The target is a bacterial DUF6922 domain-containing protein.

Target sequence: MRKLPYFLEKYFWDVDFPGIDKKTYSAFIIERILEFGDKKSIRWMMNSFNLDEIKEVIIASRILSKKSANFWQIIFKIERDNILCFRKPSLQKQKMIWKY

Starting nanobody, numbered sequentially along the chain: QVQLVESVGGLVQPGDSLRLSCAASGPDDDDYIMAWFRQVPGKEREFVSHIFSERWSEYADSVEGRFTISRDSAKRTVYLQMNTLAPEDTAAYYCAALDFDTAERDINDDFNSWGQGTLVTVSS

A model of the two together, with the target as the first chain:
Amino acid sequence: MRKLPYFLEKYFWDVDFPGIDKKTYSAFIIERILEFGDKKSIRWMMNSFNLDEIKEVIIASRILSKKSANFWQIIFKIERDNILCFRKPSLQKQKMIWKY
Amino acid sequence: QVQLVESVGGLVQPGDSLRLSCAASGPDDDDYIMAWFRQVPGKEREFVSHIFSERWSEYADSVEGRFTISRDSAKRTVYLQMNTLAPEDTAAYYCAALDFDTAERDINDDFNSWGQGTLVTVSS
């Protein structure tokens, strides 16, 4: 349950893959699958994490490519102004209370 | 290429419910996105709802709370349950699929498979 499926190993070339705990590293795992994952990996991600958690990774990531961020923004109907990687000069990252 | 066939629509009264279905055939790809659009003659096609996987659905503001999208992956069929129908819901309804290419993230966000459309008329 906590270990990642073997077919994800190719996306985690820079870490000790067997040592990745799904719960502890959730944001990192989601971010890699969003950027690099194939259909099988994305299906696993959608079945393995809370959807709000996945959306939060899309919103807060500074390293998703613009192409990936645009794709997922459309899929999840995320307001573009909320997505950090499309960059606004970050004046106040978090009083997001006022908007969505 | 995936082929999409919508169920027959209908003529209903305001406040009625109607359920549309859309059956997919052809290449088997259970990860792709399915959507409903609608078009009133003389107007541009508008988004109604989409479902990604079995867990995530989104709705246009005009239908949220009244319409429900769902999917039966075993039957490769997407449904649109339309409740509390009003005359402004009168339109041709189209099922669409986006063929998901996750390896490249070079996906066109246009839906590339479309049904022929089915007419829903809500009388006044």
């Amino acid at each position: 349950m906590r270990k990642l499926p073997y077919f994800l190993e190719k996306y985690f070339w820079d870490v000790d893959f067997p040592g990745i705990d799904k719960k502890t590293y959730s944001a990192f795992i989601i971010e890699r699958i969003l950027e690099f994952g194939d259909k099988k990996s994305i299906r696993w991600m959608m079945n393995s994490f809370n959807l709000d958690e996945i959306k939060e990774v899309i919103i807060a990531s500074r390293i998703l490519s613009k192409k990936s961020a645009n794709f997922w923004q459309i899929i999840f109907k995320i307001e573009r102004d909320n997505i950090l990687c499309f960059r606004k000069p970050s004046l106040q990252k978090q009083k997001m209370i006022w908007k969505y | 290429q995936v082929q999409l066939v919508e169920s027959v629509g209908g003529l209903v009264q305001p406040g009625d419910s109607l359920r549309l279905s859309c059956a997919a055939s052809g290449p088997d790809d259970d990860d792709y996105i399915m959507a409903w659009f609608r078009q009133v003659p003389g107007k541009e096609r508008e988004f109604v709802s989409h479902i990604f996987s079995e867990r995530w659905s989104e709705y246009a503001d005009s239908v949220e709370g009244r319409f429900t999208i769902s999917r039966d992956s075993a039957k490769r069929t997407v449904y649109l349950q339309m409740n509390t129908l009003a005359p402004e819901d009168t339109a041709a309804y189209y099922c669409a699929a986006l063929d998901f290419d996750t390896a490249e993230r070079d996906i066109n966000d246009d839906f590339n498979s479309w049904g022929q459309g089915t007419l829903v008329t809500v009388s006044s």

All structures and binding outcomes here come from computed models of the complex, not from measurement.

## Variant 1

Asp29→Phe replaces a binder CDR1 residue that rests against target Lys39. The variant is predicted to bind about as well as the starting design, which remains the running best. Phe29 makes no lasting contact, but binder Asp28 forms a salt bridge with Lys39 and may compensate.

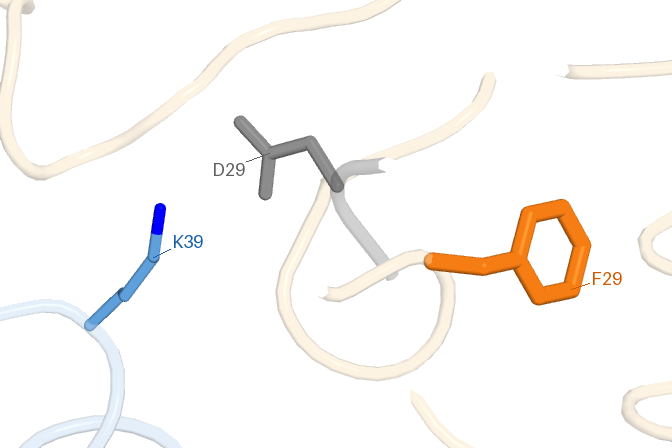
Asp29→Phe beside target Lys39, with the old side chain gray, the new one orange and target residues blue. Dashes in these pictures mark polar contacts in a single prediction; the description keeps to bonds found in a majority of the models.

## Variant 2

Phe52→Gln (CDR2) accompanies Asp99→Ile and Arg105→Met (CDR3). Phe52 covers a hydrophobic patch of target Ile42, Met46, Trp72, Ile75 and Phe76. Asp99 pairs with target Lys39, and Arg105 hydrogen-bonds to the target backbone at Ile33, Leu34 and Gly37. The combination is a heavy loss for predicted binding. No reliable pose emerges, plausibly because three different interactions are removed together.

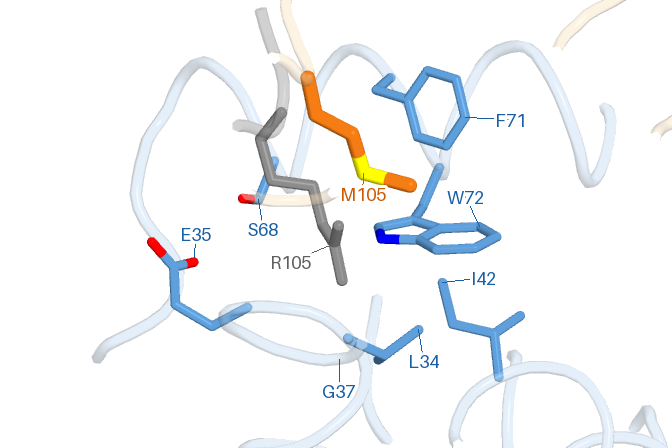
Arg105→Met near target Leu34, Gly37, Ser68 and Phe71.

## Variant 3

Phe52→His comes with Thr102→Ile, Glu104→Gly and Ile107→Thr in CDR3. Phe52 covers the hydrophobic patch, Thr102 has no stable contact, Glu104 grazes target Lys67, and Ile107 lies against target Phe71. With these in place, predicted binding is weaker than for the running best. The pose is uncertain, but more polar residues at 52 and 107 probably suit their nonpolar partners poorly.

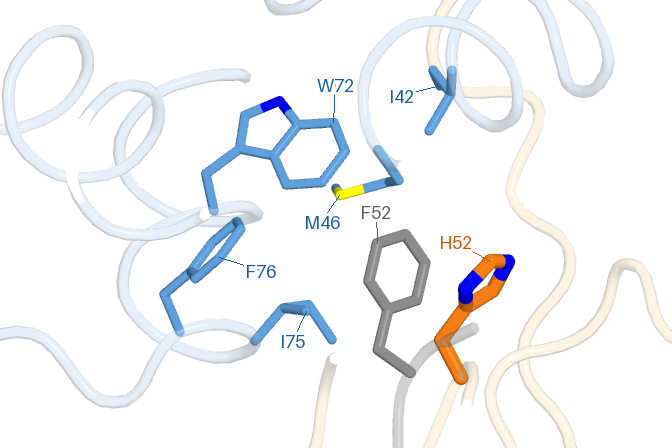
Phe52→His among target Ile42, Met46, Trp72, Ile75 and Phe76.

## Variant 4

The mutations are Phe52→Trp, Arg55→Phe and Arg105→Ile. Besides the contacts of Phe52 and Arg105 described above, CDR2 Arg55 touches target Met46 and Leu51 and hydrogen-bonds to nearby backbone. Predicted affinity is essentially unaltered. Trp52 preserves the patch contacts, Phe55 meets target Arg43 and Met46, and Ile105 meets target Phe71 while its backbone bonds to target Lys67. Nonpolar packing may offset the arginines' lost hydrogen bonds.

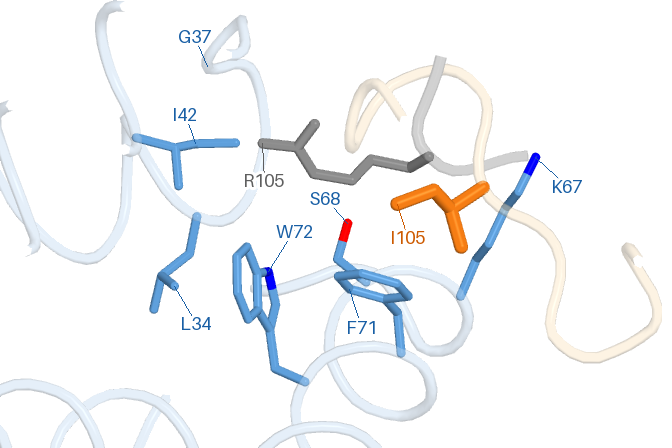
Arg105→Ile near target Leu34, Gly37, Lys67 and Phe71.

## Variant 5

Phe52→Arg and Ile107→Arg alter the residues on the hydrophobic patch and target Phe71, while Asp109→Ser changes a CDR3 residue without a steady partner. With these, predicted binding weakens sharply. The binder cannot be placed with confidence, likely because charged groups are costly to bury against nonpolar surface.

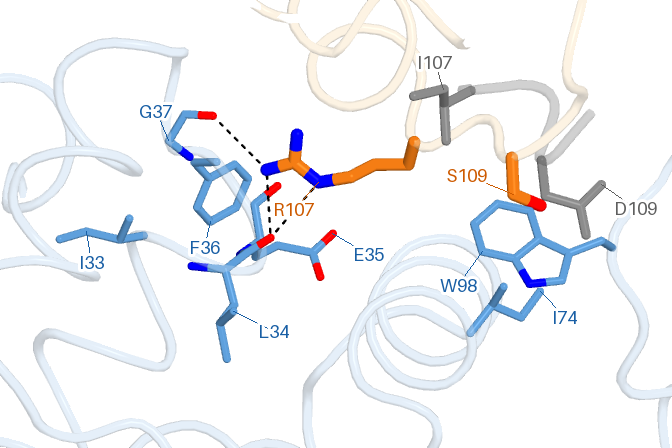
Ile107→Arg and Asp109→Ser with target Ile33 through Gly37, Ile74 and Trp98.

## Variant 6

Asp31→Glu lengthens a CDR1 residue that touches target Lys39 and forms a salt bridge with target Arg43. The mutation is expected to leave the binder holding the target about as tightly. Glu31 keeps no consistent contact, suggesting that this salt bridge contributes little.

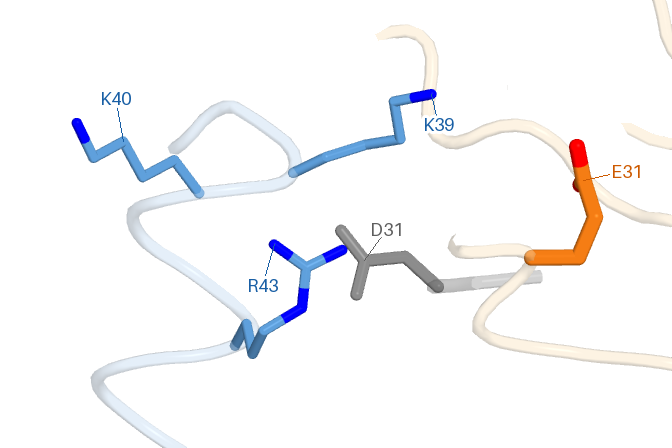
Asp31→Glu near target Lys39, Lys40 and Arg43.

## Variant 7

Ile33→Val shortens the binder CDR1 residue lying against target Ile75. The variant is predicted to bind about equally well. Val33 still reaches Ile75, so the extra carbon appears dispensable.

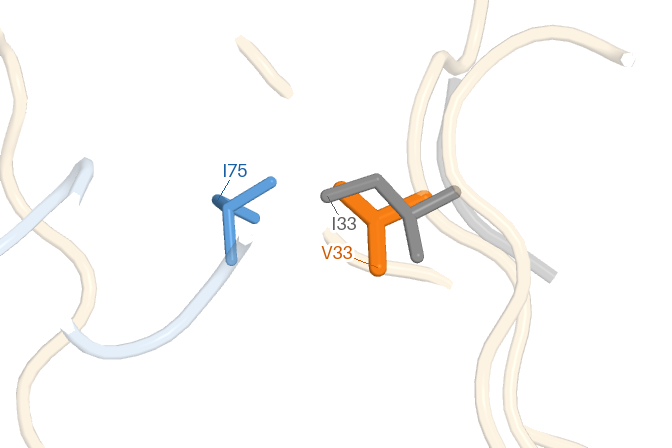
Binder Ile33→Val beside target Ile75.

## Variant 8

Phe52→Pro joins three CDR3 mutations: Phe100→Arg, Asp101→Pro and Arg105→Ala. Phe52 and Arg105 hold their original contacts, Phe100 touches target Lys39, Ile42, Phe71 and Trp72, and Asp101 brushes Lys39. The set counts as a major loss for modelled binding. No dependable pose results. Two aromatic rings leave the interface, and the prolines may also distort the loops.

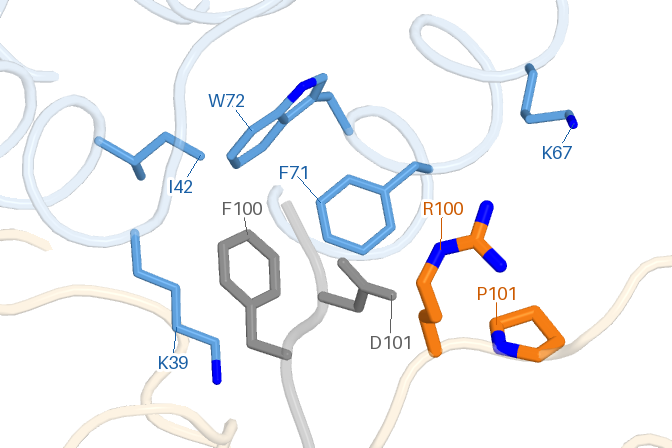
Phe100→Arg and Asp101→Pro, overlaid on the earlier pose, near target Lys39, Ile42, Phe71 and Trp72.

## Variant 9

Asn108→Asp adds a negative charge at a CDR3 position with no stable target contact. With it in place, predicted binding is stronger, and this variant becomes the running best. Asp108 touches target Ile97, binder Asp101 gains a salt bridge with target Lys39, and binder Ile107 reaches target Ile75. The benefit may therefore come indirectly, from a better-seated loop.

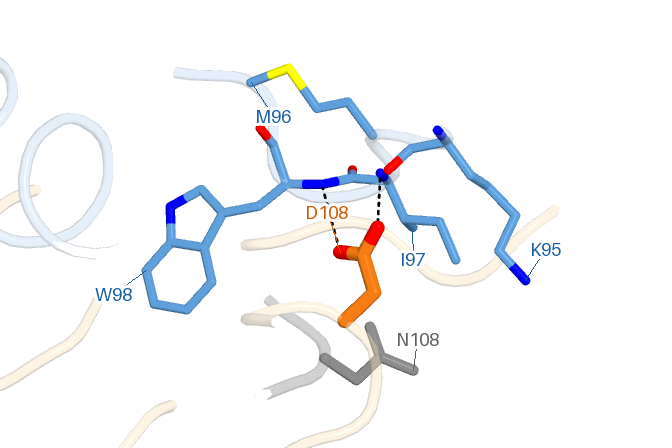
Asn108→Asp near target Lys95, Met96, Ile97 and Trp98.

## Variant 10

Asp29→Phe, Ser57→Thr and Ile107→Ser are combined. Asp29 now contacts target Lys39 and Arg43, CDR2 Ser57 has no regular partner, and Ile107 nestles against target Phe71, Ile74, Ile75 and Trp98. Predicted affinity is severely compromised. The pose is unresolved. Since Phe29 was tolerated earlier, the small, polar Ser107 is the leading suspect, though it is not tested alone.

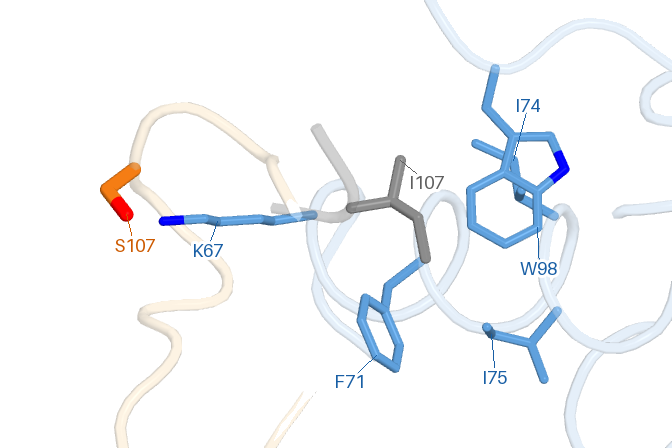
Ile107→Ser, overlaid on the earlier pose, near target Phe71, Ile74, Ile75 and Trp98.

## Variant 11

The mutations are Trp56→Phe, Thr102→Ile and Glu104→Thr. CDR2 Trp56 lies against target Leu51 and Phe76 and hydrogen-bonds to the backbone of target Ile75. Thr102 has no steady contact, and the Glu104 backbone bonds to target Lys67. With these, predicted binding improves, and all three are carried forward.

The pose shifts. Phe56 retains Leu51 and Phe76, Thr104 keeps the backbone bond, and Ile102 meets target Asp38, Ile42 and Phe71. Binder Phe47 and His50 also reach target Lys77. The added packing could explain the gain, but no single mutation can be credited.

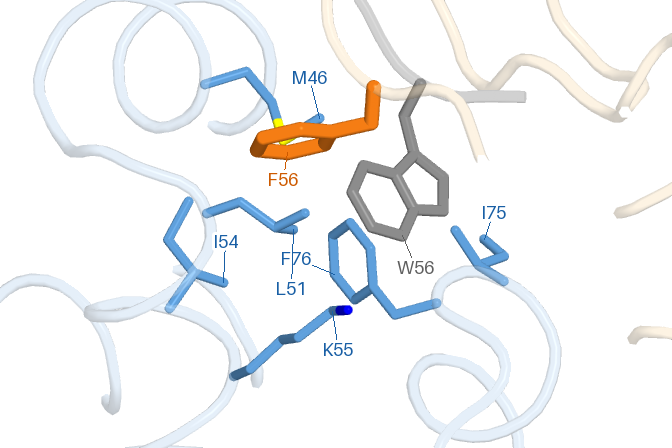
Trp56→Phe near target Met46, Leu51, Ile75 and Phe76.

## Variant 12

Ile107→Met changes the residue set against target Phe71, Ile74 and Ile75. The mutation is predicted to leave the binder attached far less tightly. Met107 retains only Ile74, the pose shifts, and binder Phe47 and His50 lose target Lys77. Both side chains are hydrophobic, so isoleucine's compact, branched shape seems to matter.

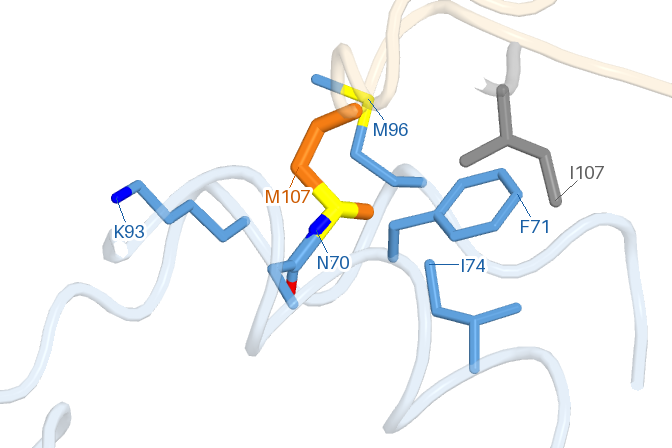
Ile107→Met, with the earlier binder overlaid on the new pose, near target Asn70, Phe71 and Ile74.

## Variant 13

Arg55→Leu accompanies Phe100→His, Ala103→Asp and Asp106→Phe in CDR3. Arg55 now only skims target Met46 and Asn47, Phe100 rests on target Phe71, Ala103 lacks a stable contact, and Asp106 forms a salt bridge with target Lys67. The variant is predicted to bind better and becomes the running best.

Leu55 settles against target Arg43 and Met46, and binder Asp29 pairs with target Lys39. His100 and Phe106 make only marginal contact, and Asp103 none that persists. Closer packing at 55 may help, although the contacts do not fully explain the gain.

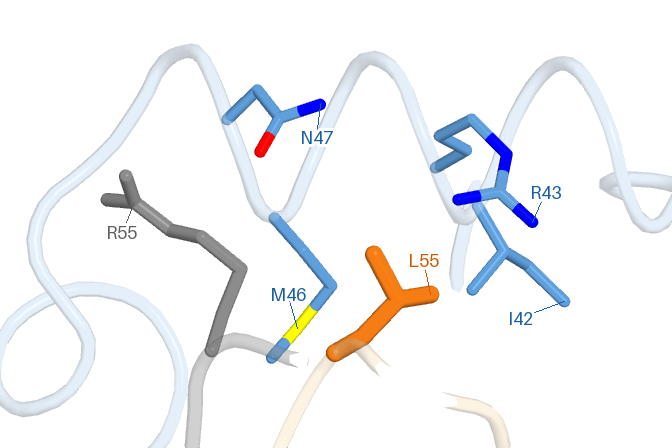
Arg55→Leu near target Ile42, Arg43, Met46 and Asn47.

## Variant 14

Asp29→Leu, Ile102→Glu and Asp103→Asn are combined. Asp29 pairs with target Lys39, Ile102 now leans on the same lysine, and Asp103 has no steady partner. The combination is a large loss for predicted binding. The pose moves, none of the new residues holds a contact, and binder Thr104 loses its bond to target Lys67. Giving up both contacts with Lys39 may unseat the binder.

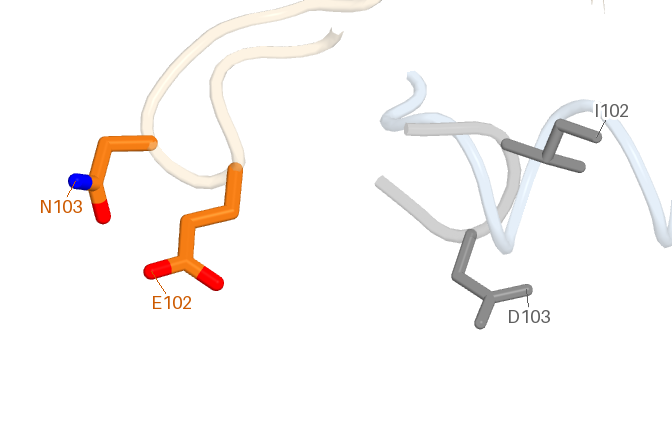
Ile102→Glu and Asp103→Asn, with the earlier binder overlaid on the new pose and no target residue close enough to draw.

## Variant 15

The binder receives Ile33→Ala, Ile102→Tyr, Ile107→Val and Asp108→Phe. On the target, Ile33 touches Ile75, Ile102 touches Lys39, Ile107 covers Phe71, Ile74 and Ile75, and Asp108 grazes Ile74. With these in place, predicted binding is far weaker than for the running best. No trustworthy pose is found. Smaller residues at 33 and 107 may leave gaps, while the new rings may crowd CDR3.

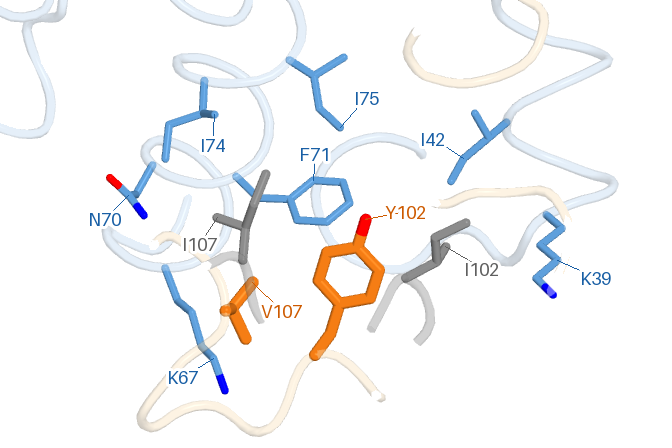
Ile102→Tyr and Ile107→Val, overlaid on the earlier pose, near target Lys39, Phe71, Ile74 and Ile75.

## Variant 16

Asp29→Phe is paired with Phe56→Tyr and His100→Phe. Asp29 forms a salt bridge with target Lys39, Phe56 contacts target Leu51, Ile75 and Phe76, and His100 just reaches target Phe71. Predicted affinity is improved, making this the running best.

Tyr56 adds target Met46, Phe100 regains packing on Phe71, and binder Ser53 hydrogen-bonds to Lys39. Phe29 again has no lasting contact, so fuller aromatic packing at 56 and 100 is the likelier explanation.

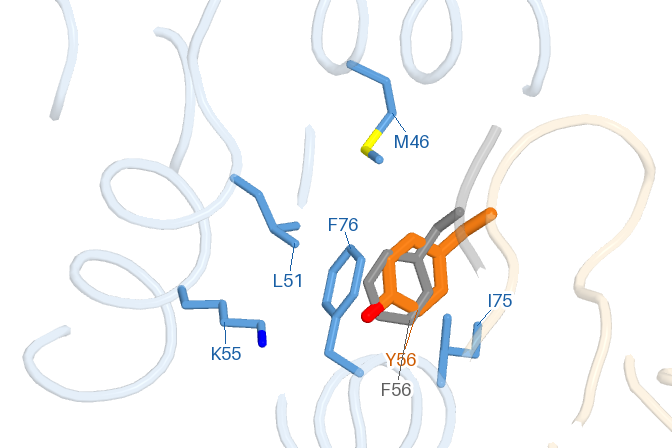
Phe56→Tyr near target Met46, Leu51, Ile75 and Phe76.

## Variant 17

The mutations are Ile33→Asn, Leu98→Val and Thr104→Glu. Binder Ile33 rests on target Ile75, CDR3 Leu98 brushes target Ile74, and the Thr104 backbone bonds to target Lys67. With these, predicted binding weakens. Glu104 adds a salt bridge with Lys67, but Asn33 scarcely reaches Ile75, Val98 loses contact, and binder His50 leaves target Lys77. The lost packing apparently outweighs the new charge pair.

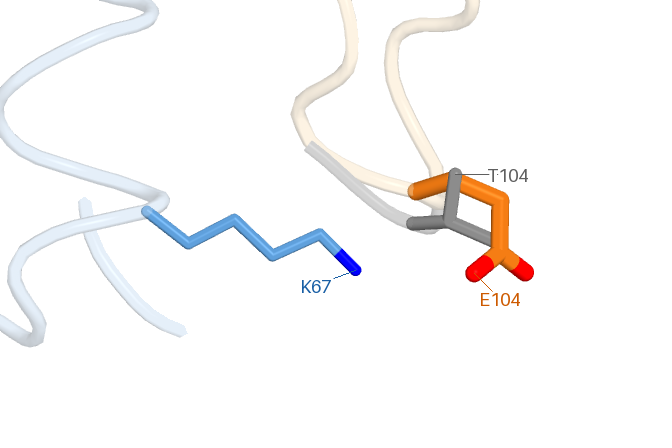
Thr104→Glu beside target Lys67.

## What the target favors

Variant 16 is the best design overall, with a confidently modelled interface and far stronger predicted binding than the start. It carries Asp29→Phe, Arg55→Leu, Trp56→Tyr, Thr102→Ile, Ala103→Asp, Glu104→Thr, Asp106→Phe and Asn108→Asp.

Final sequence: QVQLVESVGGLVQPGDSLRLSCAASGPDFDDYIMAWFRQVPGKEREFVSHIFSELYSEYADSVEGRFTISRDSAKRTVYLQMNTLAPEDTAAYYCAALDFDIDTRFIDDDFNSWGQGTLVTVSS

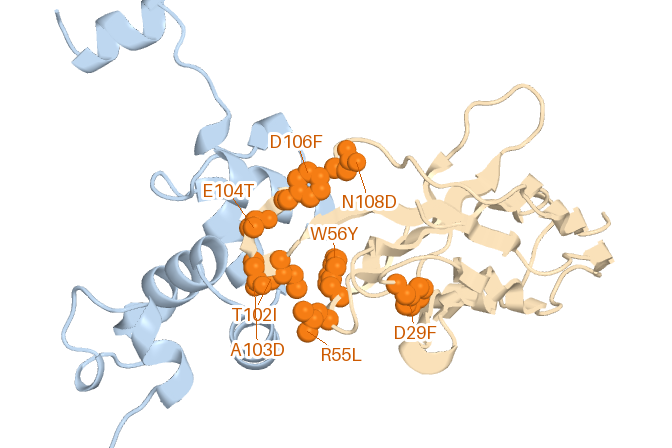
The final complex, with the target pale blue, the binder pale orange and side chains that differ from the start as orange spheres.

The predictions favor close hydrophobic coverage of target Phe71, Trp72, Ile74, Ile75 and Phe76, extending to Met46 and Leu51. This means aromatic residues at binder positions 52, 56 and 100, isoleucine or valine at 33, and isoleucine at 107. Leu55 and Ile102 add packing against target Arg43 and Lys39, though both arrived alongside other mutations. Aspartate at 108 is the only change shown to help by itself.

Polar contacts surround this core. Binder Ser53 bonds to target Lys39, and Glu54 pairs with Lys39 and Arg43. Binder His50 and Arg105 hydrogen-bond to the target backbone, although Arg105 can be replaced in at least one combination. The CDR1 acids at 29 and 31 appear individually expendable.

The predictions disfavor polar, charged or proline replacements at 52 and trading hydrophobic packing for a salt bridge, though this evidence comes from combined mutations. The clearest warning concerns Ile107: every variant that replaces it is predicted to bind worse, even when the only change is to methionine.